The target is a DoxX family protein from Actinomycetes. Its binding site is mostly helical and mixes hydrophobic patches with charged side chains, which the binder, a 64-residue miniprotein, meets with two helices.

Target sequence: MTREVKVLAGILGAAGVLHFVKPGPYEQIVPKPLPYKRELVYASGVVEVASAAMLMRPATRPLGGRLATLLLVAVFPANVQMTISAMQSSKAPWWFTAGTVLRLPLQLPLIRIAARAARSKG

Starting binder: LVELLKKIYGIFYELAKERIKKLKKEAKDGKDKKEVKEFEDMVEAFLIQTAQQMIALAVVIEHQ

All structures here are computed, and each effect comes from a prediction model's rating of the interface rather than a measurement. Every step swaps binder residues in the current lead, the best design so far, and is judged against it.

## Step 1: Arg19Glu and His63Asp

Binder Arg19 hydrogen-bonds to the backbone of target Lys91 and touches Pro93, while binder His63 rests against target Glu4. The pair is computed to be neutral, so the starting design stays.

Glu19 loses the hydrogen bond but adds target Trp95, and Asp63 puts a negative charge near Glu4. The contacts do not explain why these apparent drawbacks cost so little.

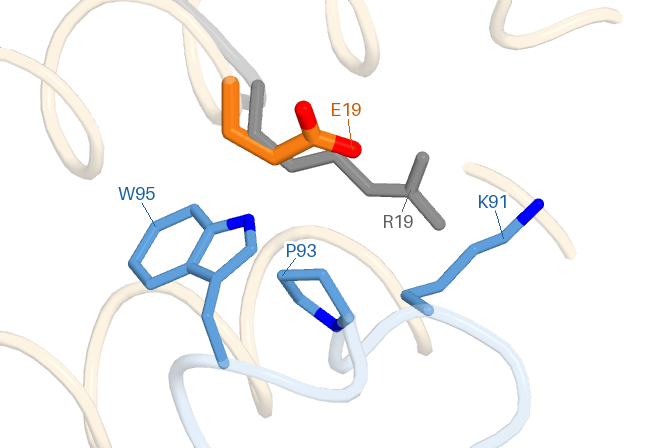
Arg19Glu beside target Lys91, Pro93 and Trp95, with the old side chain gray, the new one orange and target residues blue. Here and below, any dashes link polar atoms that lie close in one sampled model; only those that persist from model to model count as bonds in the text.

## Step 2: Ala45Val and Phe46Gln

Binder Ala45 touches target Pro25, and binder Phe46 lies among target Met82, Phe96, Gly99, Thr100 and Arg103. By the model, binding is about as likely as before, and neither swap is kept.

Val45 additionally reaches target Ile29 and Met82. Gln46 leaves Met82 but hydrogen-bonds to Arg103 and the Gly99 backbone, so gains may offset the lost aromatic packing.

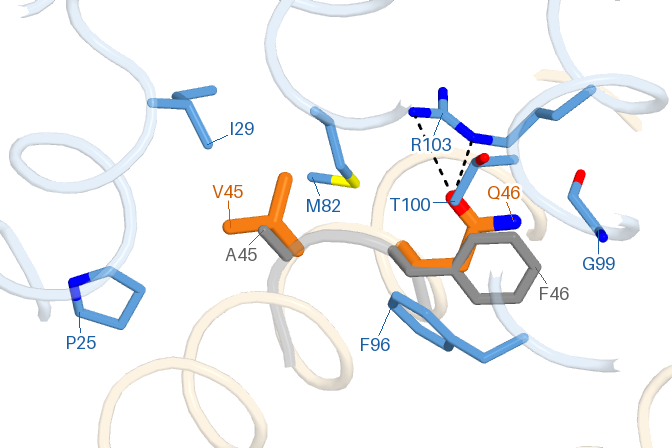
Ala45Val and Phe46Gln among target Pro25, Ile29, Met82, Phe96 and Arg103.

## Step 3: Phe12Glu and Phe46Tyr

Binder Phe12 lies against target Trp95 and Gly99, while Phe46 occupies the patch around target Phe96. The computed effect is negligible, and the current lead stands.

Tyr46 preserves the old ring's contacts, but Glu12 only grazes its neighbors. A ring at position 12 therefore seems dispensable.

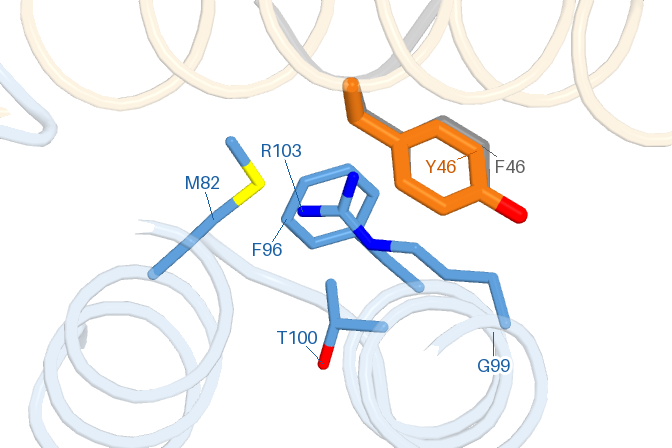
Phe46Tyr with target Met82, Phe96, Gly99, Thr100 and Arg103.

## Step 4: Arg19Trp and Leu57Val

The binder's Arg19 meets target Lys91 and Pro93, and its Leu57 touches target Pro109. This variant is about equally likely to bind, by the model, and is set aside.

Trp19 retains the backbone hydrogen bond and adds target Trp95, while Val57 still reaches Pro109. Both probably do much the same job as their predecessors.

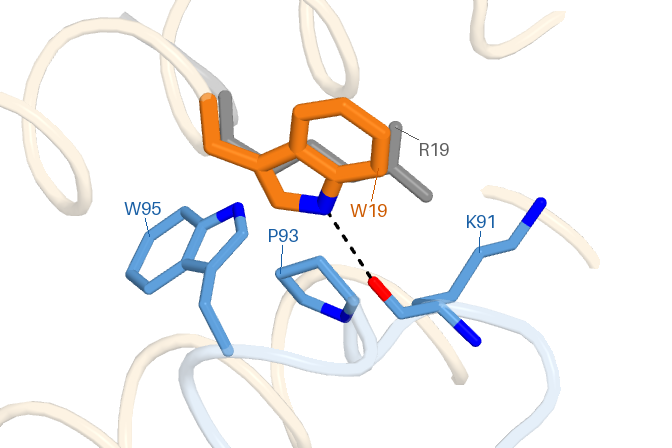
Arg19Trp next to target Lys91, Pro93 and Trp95.

## Step 5: Gln52Glu and Val60Glu

Binder Gln52 contacts target Ile11, and binder Val60 sits against target Pro109 and Ile113. Together the swaps are computed to be favorable, and both enter the current lead.

Glu52 stays on Ile11. Glu60 forms salt bridges with target Arg112 and Arg116, which plausibly outweigh repulsion from nearby target Glu4, although either swap could contribute to the gain.

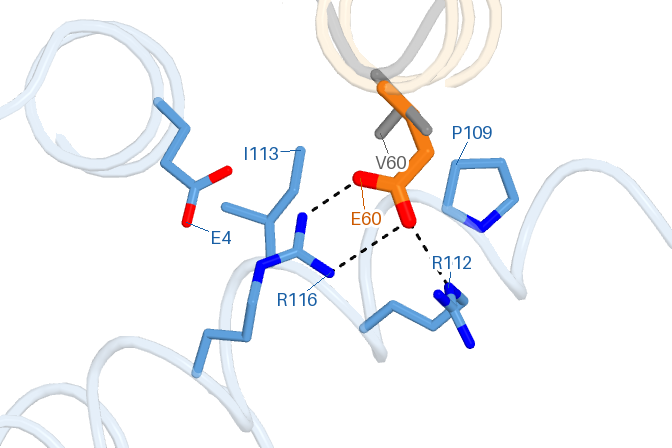
Val60Glu among target Glu4, Pro109, Arg112, Ile113 and Arg116.

## Step 6: Phe12Glu and Phe46Tyr

This pair returns in the new background, where binder Phe12 touches target Trp95 and Phe96, and binder Phe46 fills its usual patch. The model finds binding neither more nor less likely, so both phenylalanines stay.

Again Glu12 makes only faint contact, while Tyr46 keeps the packing, suggesting room for its hydroxyl group.

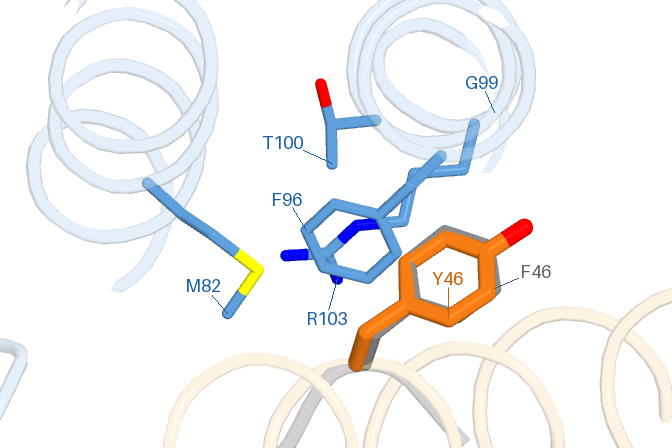
Phe46Tyr surrounded by target Met82, Phe96, Gly99, Thr100 and Arg103.

## Step 7: Val59Ser and Glu60Gln

Binder Val59 touches target Glu4, Val7 and Ile113, and binder Glu60 pairs with target Arg112 and Arg116. The result is less likely to bind, by the model, and is dropped.

Ser59 loses Ile113. Gln60 rests on target Pro109 and Ile113 but, being uncharged, forms no salt bridges. That loss is a likely cause, though the serine may share the blame.

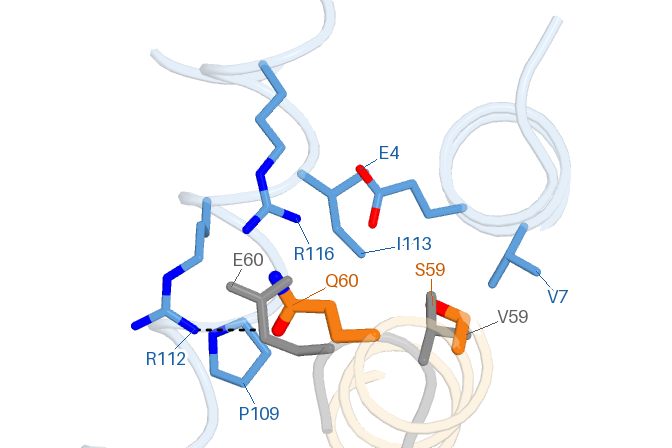
Val59Ser and Glu60Gln near target Glu4, Val7, Arg112, Ile113 and Arg116.

## Step 8: Glu35Lys

Binder Glu35 hydrogen-bonds to target Ser90 and leans on Lys91. Reversing its charge is computed to be neutral, and the swap is not kept.

Lys35 still touches Lys91 but loses the hydrogen bond, which apparently contributes little.

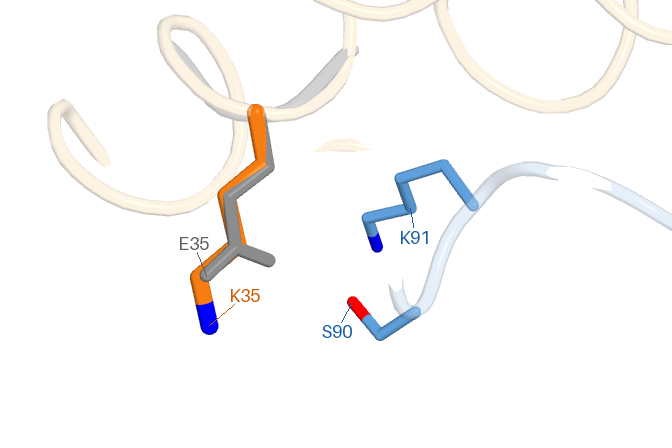
Glu35Lys beside target Ser90 and Lys91.

## Step 9: Asp41Leu

Binder Asp41 lies against target Gly24, Pro25 and Gln28. By the model, leucine makes binding more likely, and it joins the current lead.

Leu41 touches the same residues, while binder Met42 gains target Met82 and binder Ala45 gains target Ile29. A hydrophobic side chain probably suits this uncharged surface better than a carboxylate, which is costly to strip of water.

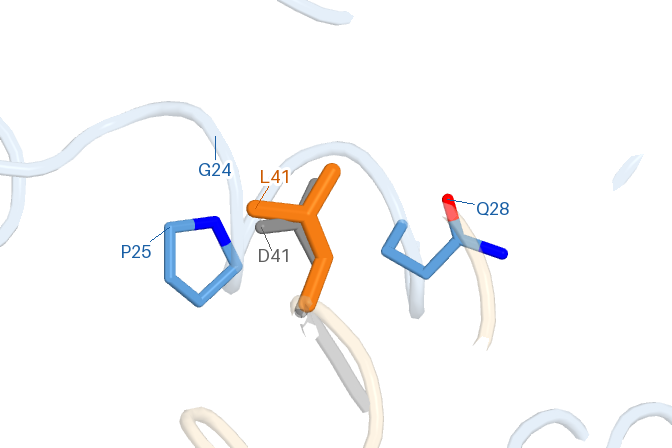
Asp41Leu against target Gly24, Pro25 and Gln28.

## Step 10: Arg19Glu and Glu60Val

Binder Arg19 holds the backbone of target Lys91, and binder Glu60 bridges target Arg112 and Arg116. The combination is computed to be unfavorable and is discarded.

Glu19 loses its hydrogen bond, and Val60 trades the salt bridges for contact with target Pro109 and Ile113. Since Arg19Glu is tolerated in step 1, position 60 is the likelier cause.

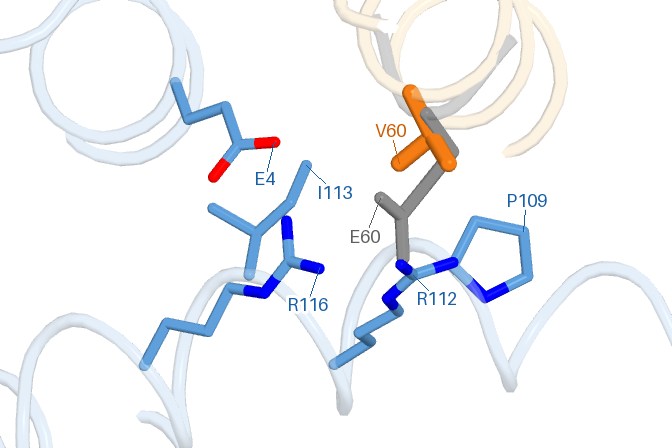
Glu60Val with target Glu4, Pro109, Arg112, Ile113 and Arg116.

## Step 11: Gln49Leu and Val59Ala

Binder Gln49 hydrogen-bonds to target Arg103, while binder Val59 contacts target Glu4, Val7 and Ile113. This design is far more likely to bind, by the model, and becomes the current lead.

Leu49 only brushes target Tyr26, Ile29, Asn79, Met82 and Arg103, and binder Thr50 now hydrogen-bonds to that arginine. Ala59 loses Ile113. Leucine may suit the partly hydrophobic surroundings, but the contacts neither explain so large a gain nor assign it to one swap.

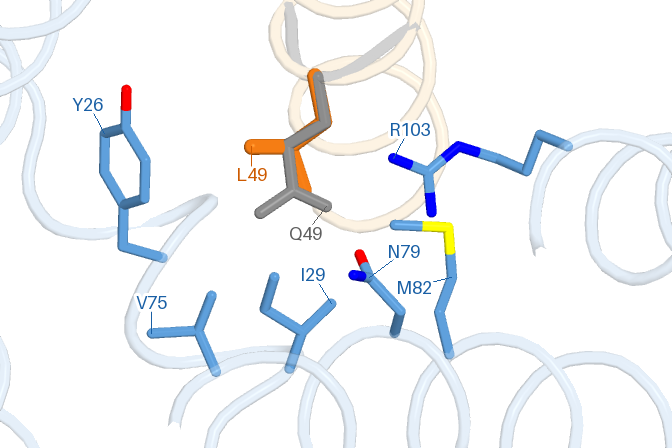
Gln49Leu amid target Tyr26, Ile29, Val75, Asn79, Met82 and Arg103.

## Step 12: Val43Arg and Ala45Leu

The binder's Val43 rests on target Phe96, and its Ala45 on target Pro25 and Ile29. These swaps are computed to be strongly unfavorable, and neither is retained.

Arg43 hardly reaches Phe96, while Leu45 adds target Tyr26 and Met82, and binder Met42 loses Met82. The new charge, crowding by a residue larger than the valine of step 2, or both may be responsible.

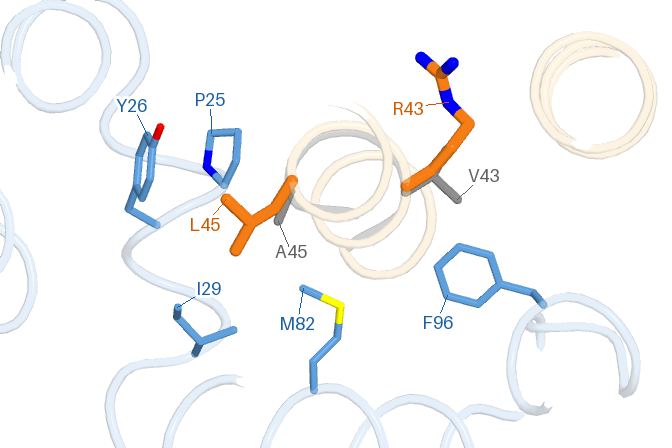
Val43Arg and Ala45Leu by target Pro25, Tyr26, Ile29, Met82 and Phe96.

## Step 13: Glu35Thr and Glu44Trp

Binder Glu35 hydrogen-bonds to target Ser90, and binder Glu44 forms a salt bridge with target Lys22 while touching Pro25. Binding becomes much less likely, by the model, so the current lead stays.

Both polar links vanish, leaving Thr35 on target Lys91 and Trp44 on Pro25. Because the Ser90 bond seems expendable in step 8, suspicion falls on position 44.

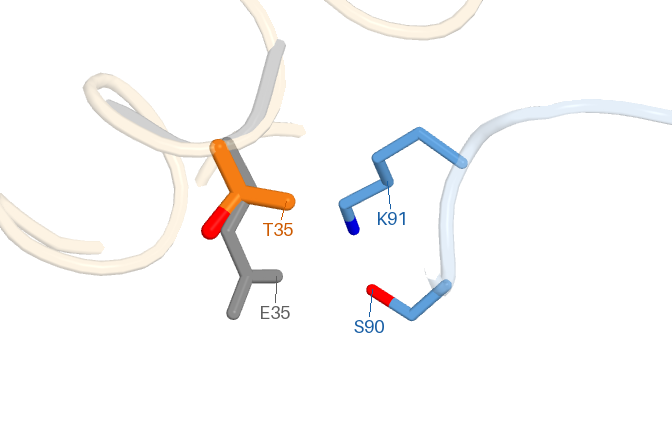
Glu35Thr next to target Ser90 and Lys91.

## Step 14: Met42His and Leu57Met

Binder Met42 nestles among target Met82, Ser85, Ala86 and Phe96, and binder Leu57 meets target Pro109. The pair is computed to be unfavorable and is left behind.

His42 gains target Gln28 but loses Met82 and Ala86, while Met57 adds target Leu106. A polar ring may fit worse than flexible methionine at position 42, though neither swap is tested alone.

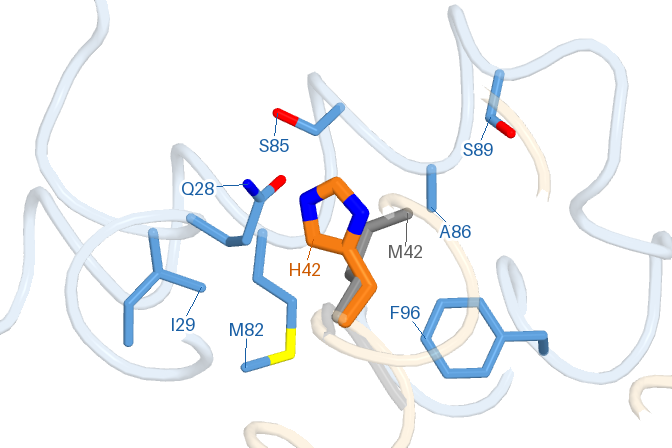
Met42His among target Gln28, Met82, Ser85, Ala86 and Phe96.

## Step 15: Glu44His

Binder Glu44, which pairs with target Lys22 and touches Pro25, now changes alone. The computed effect is highly unfavorable, so glutamate remains.

His44 keeps Pro25 but loses the salt bridge, as tryptophan does in step 13. Both results suggest that this charge pair matters.

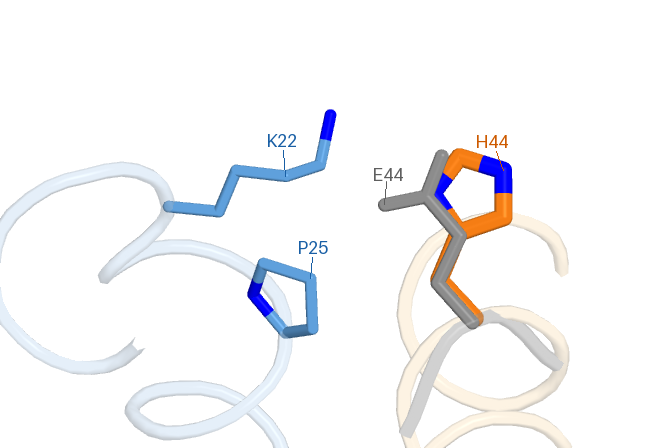
Glu44His beside target Lys22 and Pro25.

## Step 16: Glu60Val and His63Asp

Binder Glu60 bridges target Arg112 and Arg116, and binder His63 touches target Glu4. By the model, the variant is less likely to bind, and it is not adopted.

Val60 keeps contact with target Pro109, Arg112 and Ile113 without the salt bridges, and Asp63 brings like charge toward Glu4. His63Asp is tolerated in step 1, again pointing to the lost bridges.

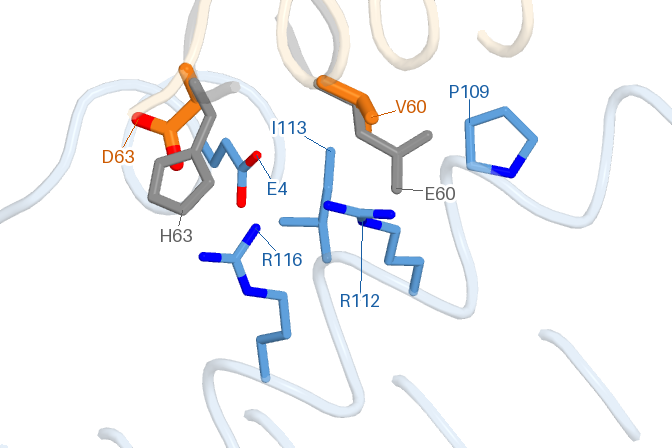
Glu60Val and His63Asp near target Glu4, Pro109, Arg112, Ile113 and Arg116.

## Step 17: Glu52Leu

Binder Glu52 lies against target Ile11. Leucine here is computed to be very unfavorable and is rejected.

Leu52 keeps Ile11 and adds target Ala15, while other contacts shift, with binder Ile48 leaving target Leu18. The position may prefer a polar or acidic residue, but Glu52 has no salt bridge to the target, and the contacts leave the size of the drop unexplained.

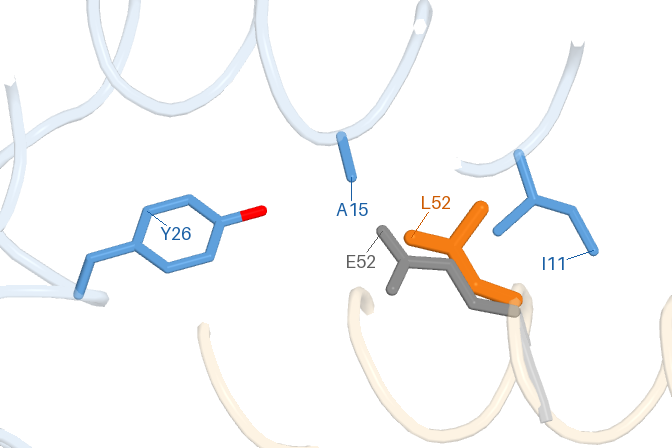
Glu52Leu with target Ile11, Ala15 and Tyr26.

## The resulting design

The best design is that of step 11, carrying Asp41Leu, Gln49Leu, Gln52Glu, Val59Ala and Val60Glu. By the model, it is far more likely to bind than the start, and its interface is predicted with confidence.

Final binder: LVELLKKIYGIFYELAKERIKKLKKEAKDGKDKKEVKEFELMVEAFLILTAEQMIALAAEIEHQ

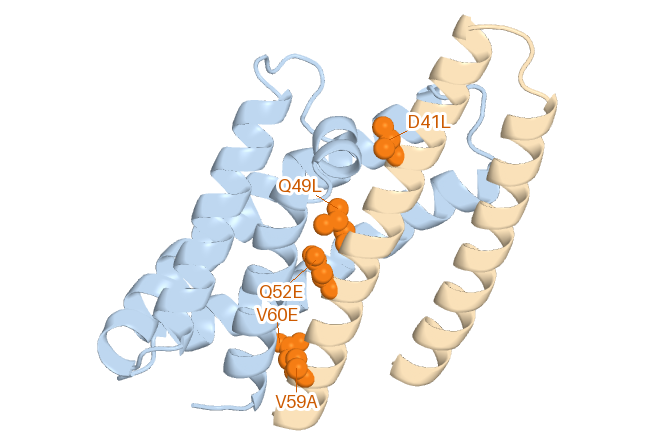
The whole final complex, with the target pale blue, the binder pale orange and side chains that differ from the start as orange spheres.

The predictions favor a second binder helix that combines hydrophobic packing with well-placed acids. Glutamate suits position 44, opposite target Lys22, and position 52, for less clear reasons. It also appears to suit position 60, opposite target Arg112 and Arg116, although that evidence comes only from paired swaps.

For packing, they favor leucine at binder position 41 and the combination of Leu49 with Ala59, probably alongside Met42, Val43 and a small residue at 45. Binder positions 12, 19, 35 and 46 appear more forgiving. The changes to avoid, by the model, are removing the acids at 44 or 60, placing leucine at 52, and, more tentatively, putting a polar ring at 42 or combining a charge at 43 with extra bulk at 45.